The target is a YwqK family antitoxin from Devosiaceae, possibly a single domain of the protein. Its site is a surface of strands and adjoining loops, where small and hydrophobic residues lie among charged ones.

Target sequence: MKPDISGAPDGPFRQVFANGVTAAEGEVCGGRKTGHWRHYFKDGSLQAEGEYRDDAPDGPWIWNRADGGRLQEGTFVEGKQSGLWRRWHAGGALMDEGLYEAGRRVGVWRSFGPGGEPRAEKRYRASPQE

Starting nanobody: EVQLVESGGGQVETGGSLRLSCQASGSTDDIQFMAWFRQRPGKEREFVATIYVDDGAVTYGSSVKGRFTISRDNAKSTVYLQMNSLKPEDTAVYYCYAWSKMRISWGQGTQVTVSS

Both chains are numbered sequentially, without an antibody numbering scheme. All structures and effects on binding were computed, and none was measured.

The first design combined Thr59Tyr in the binder's CDR2 with Trp99Met in CDR3. Thr59 had rested on target Thr75, Ser82 and Gly83, and Trp99 on target Glu49 and Ile62. The pair was flagged as probably far looser than the starting nanobody. No reliable pose emerged. Tyrosine may have been too bulky for the threonine's place, but neither mutation was tested alone.

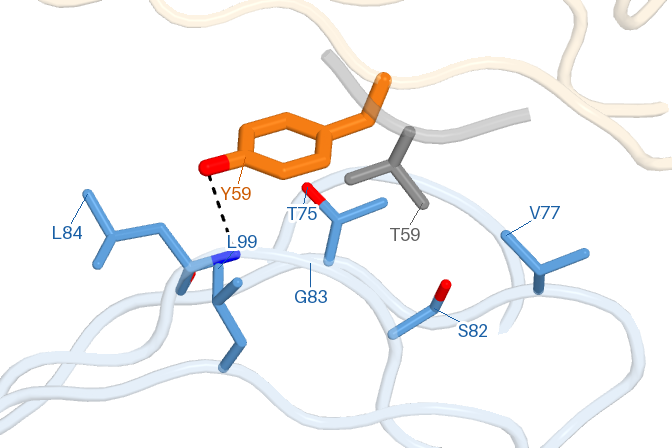
Thr59Tyr near target Thr75, Ser82 and Gly83, with the old side chain gray, the new one orange and target residues blue. Dashes in these pictures mark polar contacts in a single prediction; a bond that most other predictions lack is treated as absent in the text.

Ile104Val shortened a CDR3 side chain that lay against target His36 and Glu49. Introducing it lowered the predicted affinity. Valine kept His36 but no longer reached Glu49, which probably accounted for the cost.

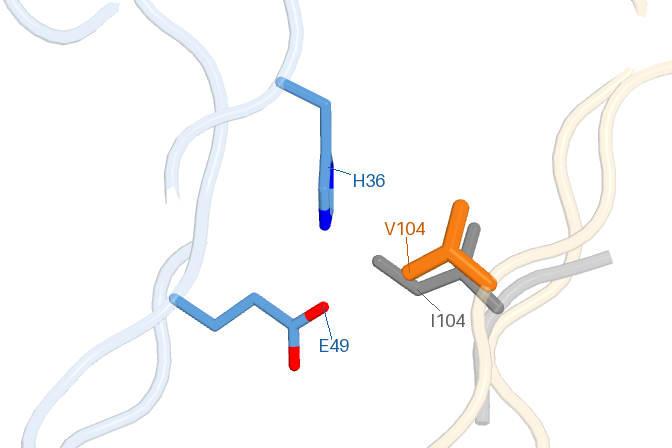
Ile104Val with target His36 and Glu49.

The next design joined Thr50Ala and Thr59Phe in CDR2 with Ile104Val. Thr50 had only grazed target Thr75, while Thr59 and Ile104 had their starting contacts. With these mutations, binding would probably be severely compromised. The complex could not be modelled with confidence. An aromatic ring at 59 was again a suspect, though the companion mutations left that unproven.

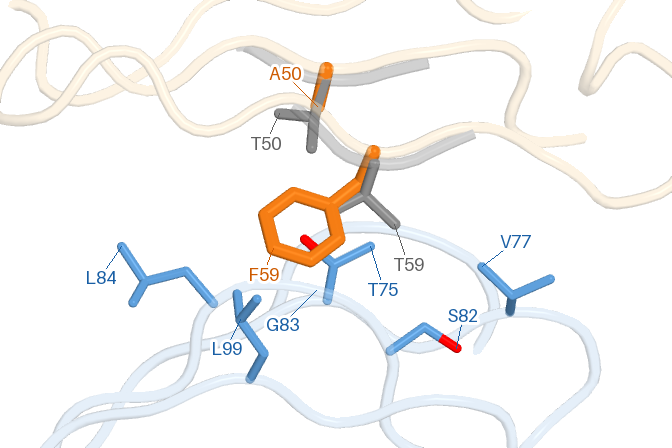
Thr59Phe and Thr50Ala laid onto the earlier design's pose, near target Thr75, Ser82 and Gly83.

Thr50Tyr enlarged the residue beside target Thr75, and Met102Ser replaced a CDR3 residue with no consistent target contact. This design was predicted to be much looser than the start. Its placement was uncertain, so no contacts could explain the result, although tyrosine may have crowded the interface.

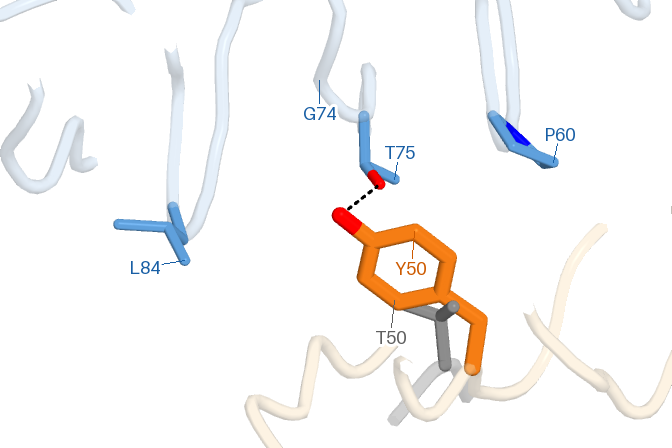
Thr50Tyr near target Pro60, Gly74, Thr75 and Leu84.

Tyr52Val removed a CDR2 ring that lightly touched target Glu73, Gly74, Leu84 and Arg86. The computed affinity fell sharply. Valine only brushed Arg86, and binder Phe33 shifted from target Pro60 to Glu73. Despite its faint contacts, the tyrosine may have helped hold its neighbours in place.

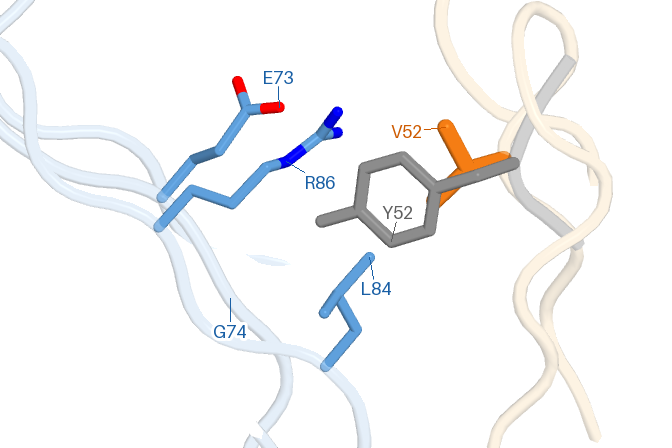
Tyr52Val with target Glu73, Gly74, Leu84 and Arg86.

Asp55Ser changed a CDR2 residue that formed a salt bridge with target Arg86. Binding would probably be improved, and this became the best design so far. Serine made only marginal contact with target Leu84, while neighbouring binder Asp54 paired with Arg86. A neutral residue may have suited the hydrophobic leucine better and eased repulsion within the loop.

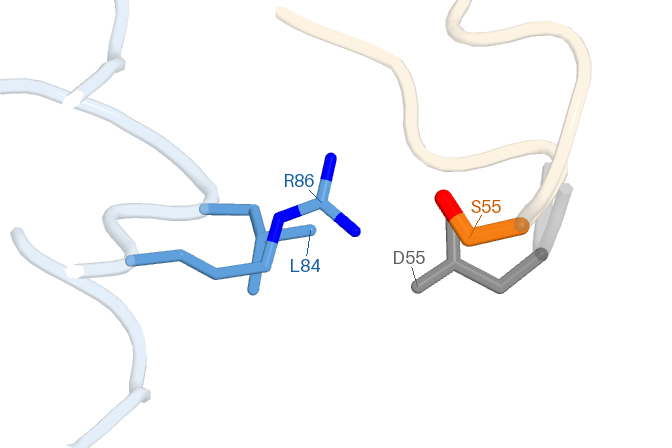
Asp55Ser with target Leu84 and Arg86.

On that background, Asp54Glu lengthened the CDR2 side chain now bridging to target Arg86. It was flagged as probably far looser than the best design so far. Glutamate scarcely touched Arg86, although binder Tyr52 gained a hydrogen bond to target Thr75. The charge was unchanged, so the extra length probably spoiled the geometry.

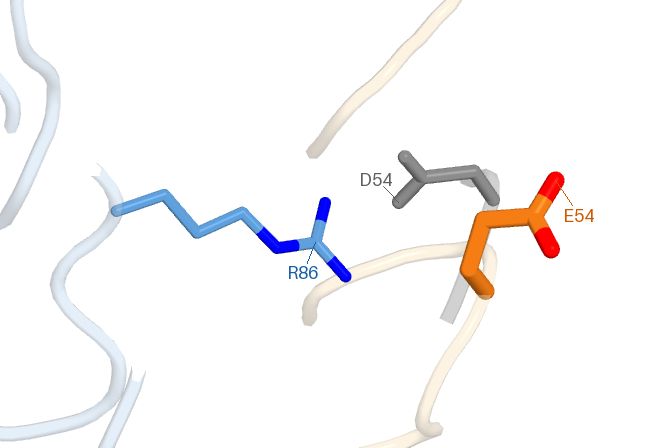
Asp54Glu with target Arg86.

Phe33Leu in CDR1 was paired with Asp54Pro, changing the binder's contacts with target Pro60 and Arg86, respectively. Introducing both greatly lowered the predicted affinity. Leucine stayed on Pro60, but the new proline, with no polar side chain, lost Arg86. Binder Ile104 and Trp106 also came away from target Glu49 and Glu51, suggesting a wider shift that either mutation could have caused.

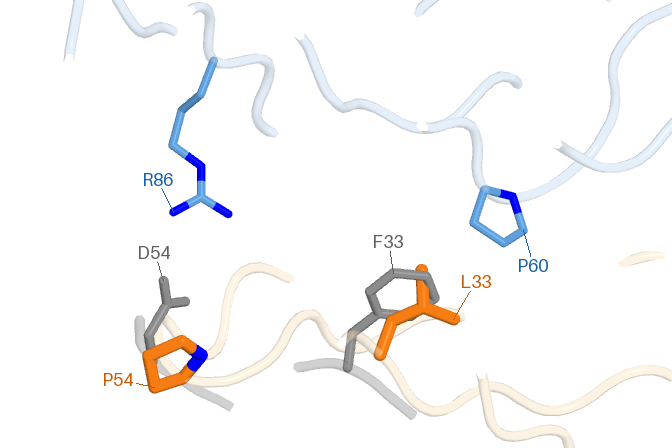
Phe33Leu and Asp54Pro with target Pro60 and Arg86.

Phe33Val changed only the ring lying on target Pro60. Binding would probably be heavily compromised. Valine still touched Pro60, yet the same Ile104 and Trp106 contacts disappeared, along with the salt bridge from binder Arg45 to target Glu51. New hydrogen bonds from binder Tyr52 did not compensate. The ring's breadth may have set how the nanobody sat on the strands.

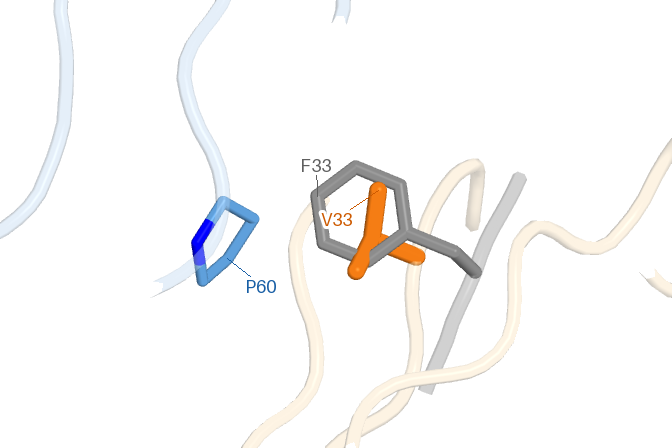
Phe33Val with target Pro60.

Gln32Arg in CDR1 came together with Trp99Leu and Ile104Val. Gln32 had skimmed target Arg70, Trp99 lay on target Ile62, and Ile104 on target His36 and Glu49. The combination was predicted to be tighter and became the best design so far. Arg32 formed a salt bridge with target Glu73 and lay against Arg70 despite their like charges. Leu99 kept Ile62, Val104 kept only His36, and binder Tyr52 gained contacts with target Glu73 and Thr75. The salt bridge was a plausible contributor, especially as Ile104Val alone had been unfavorable, but its effect was not isolated.

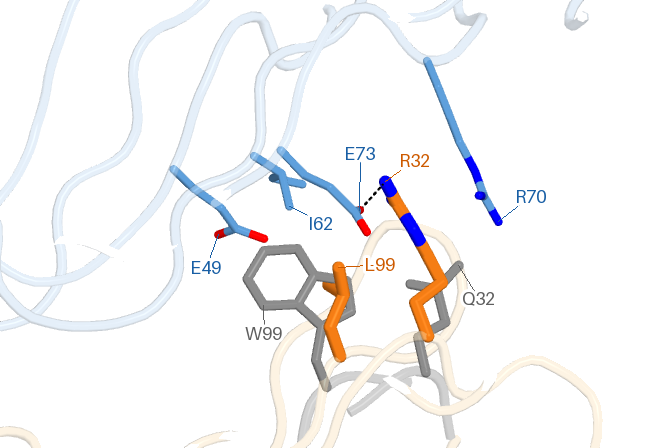
Trp99Leu and Gln32Arg with target Glu49, Ile62, Arg70 and Glu73.

Tyr52Asp was next combined with Tyr97Trp in CDR3. Tyr52 had lain against target Glu73 and hydrogen-bonded to Thr75, while Tyr97 covered target Glu51 and Pro60. These mutations reduced the expected affinity. Trp97 kept both partners and hydrogen-bonded to Glu51. Asp52 made a salt bridge with target Arg86 but sat close to the negative Glu73. Repulsion and the loss of the ring were likely costs, though the tryptophan could also have contributed.

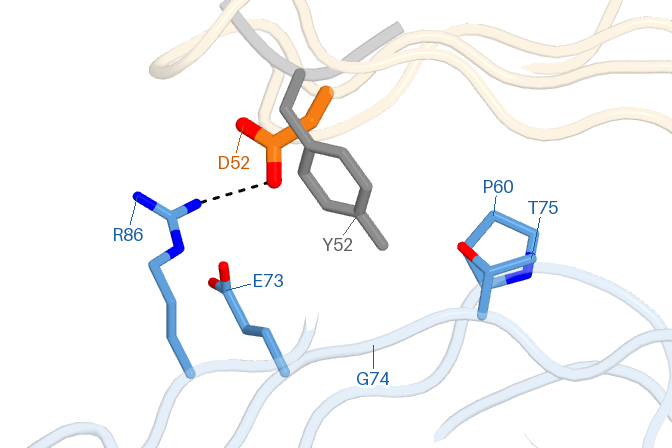
Tyr52Asp near target Glu73, Thr75 and Arg86.

Phe33Lys put a flexible, charged chain in place of the ring on target Pro60. Binding would probably suffer. Lysine kept Pro60 but found no salt bridge, while binder Tyr52 lost its hydrogen bond to target Thr75 and Tyr97 left target Glu51. As with valine, touching the proline seemed insufficient without the ring.

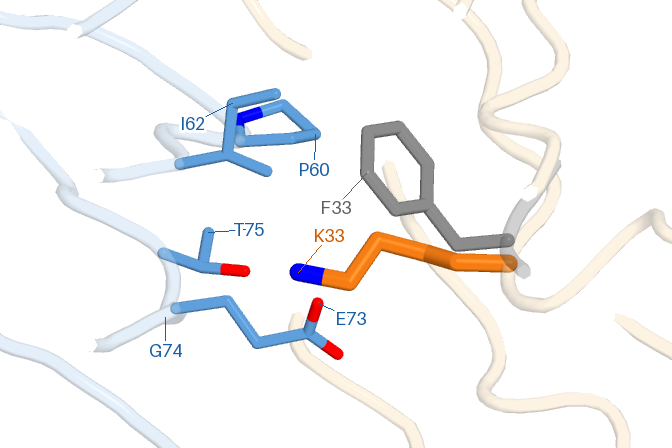
Phe33Lys near target Pro60, Ile62 and Glu73.

Asp54Ser and Ser55Thr altered adjacent CDR2 residues. Asp54 had held the salt bridge to target Arg86, and Ser55 had only brushed Leu84 and Arg86. The pair was flagged as probably tighter and became the best design so far. Ser54 hydrogen-bonded to Arg86, and Thr55 settled against Leu84 and Arg86, perhaps helped by its extra methyl group. Binder Phe33 spread onto target Ile62, Glu73 and Gly74, although the Tyr52 bond to Thr75 and the Leu99 contact with Ile62 were lost. Short, neutral, polar residues appeared to suit this loop as a pair.

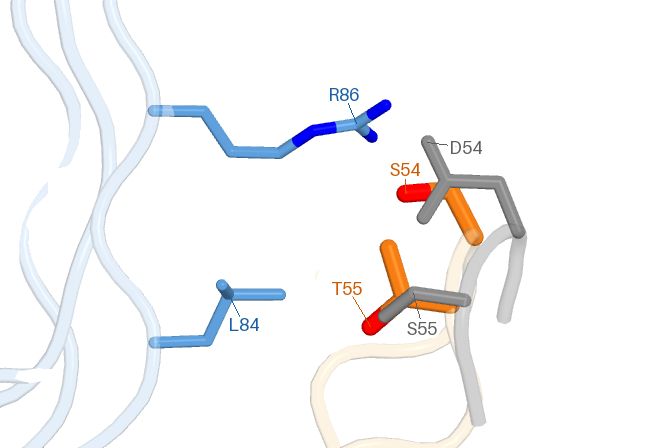
Ser55Thr and Asp54Ser with target Leu84 and Arg86.

Phe33Leu was then tried with Ser54Leu. Phe33 had covered target Pro60, Ile62, Glu73 and Gly74, and Ser54 had bonded to Arg86. Introducing the two leucines lowered the predicted affinity. Leu33 retained only Pro60, Leu54 had no lasting target contact, and binder Thr55 slipped off target Leu84. Both the reduced coverage and the missing hydrogen bond could have mattered.

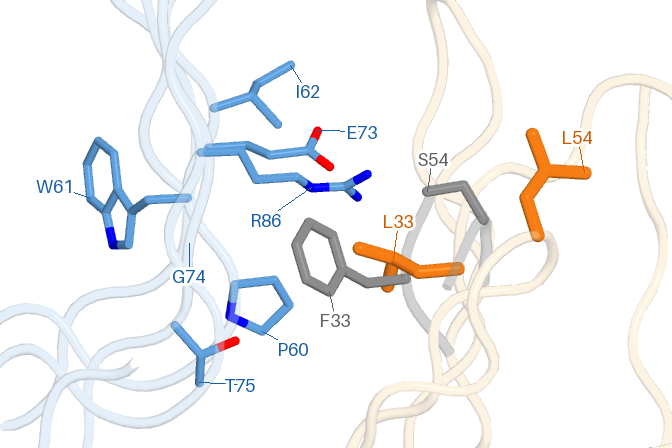
Phe33Leu and Ser54Leu near target Pro60, Ile62, Glu73 and Arg86.

Tyr97Leu and Val104Ser both changed CDR3. Tyr97 had lain on target Glu51 and Pro60, hydrogen-bonding to the glutamate, and Val104 had touched target His36. Binding would probably be about the same, and the mutations were not carried forward. Leu97 only grazed His36, whereas Ser104 hydrogen-bonded to target His36, Arg38 and Glu49. These gains may have offset the missing tyrosine and the loss of contacts from binder Lys101 to target Asn64 and from Met102 to Arg38.

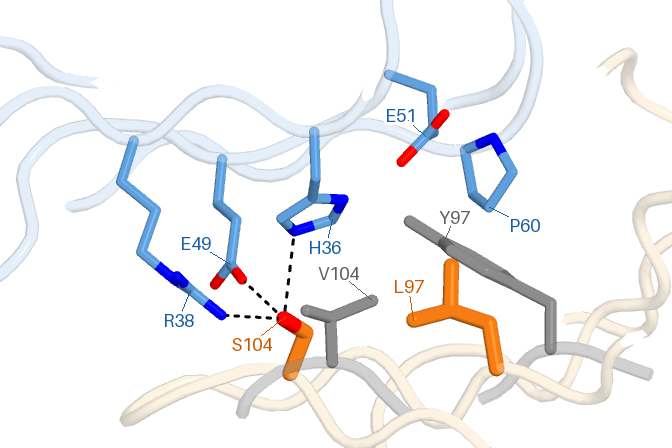
Val104Ser and Tyr97Leu with target His36, Arg38, Glu49, Glu51 and Pro60.

The best design overall carried Gln32Arg, Asp54Ser, Asp55Thr, Trp99Leu and Ile104Val. It was predicted to bind far better than the starting nanobody, with a confidently modelled interface.

Final sequence: EVQLVESGGGQVETGGSLRLSCQASGSTDDIRFMAWFRQRPGKEREFVATIYVSTGAVTYGSSVKGRFTISRDNAKSTVYLQMNSLKPEDTAVYYCYALSKMRVSWGQGTQVTVSS

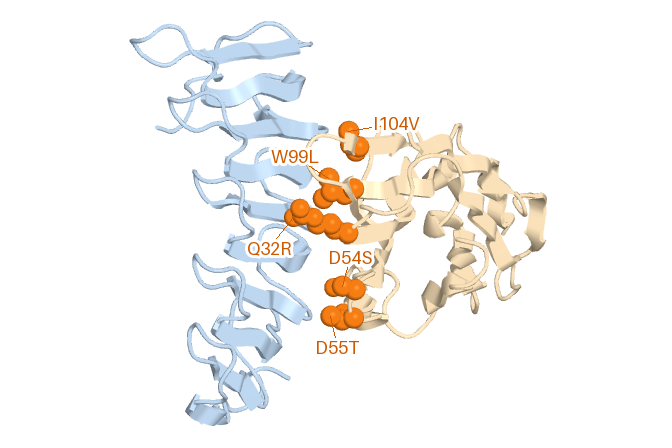
The final complex, with the target pale blue, the binder pale orange and side chains that differ from the start as orange spheres.

The predictions favored aromatic cover around target Pro60, supplied by binder Phe33 and Tyr97 with framework Phe37 and Phe47. Framework Glu44, Ser62 and Trp106, never varied, extended the interface to target Thr34, Glu78 and Glu51. Near target Glu73, the preferred residues were Tyr52 and a positive Arg32. Target Leu84 and Arg86 were best met by short polar residues at binder 54 and 55, with no salt bridge required. In CDR3, leucine at 99 and valine or serine at 104 were accommodated within combinations, while Lys101 and Met102 reached target Asn64 and Arg38.

The predictions argued against removing the rings at binder 33 and 52, lengthening the acid at 54, or keeping aspartate at 55. Less certainly, because these changes always came with others, they also disfavored proline or leucine at 54 and aromatic replacements for Thr50 and Thr59.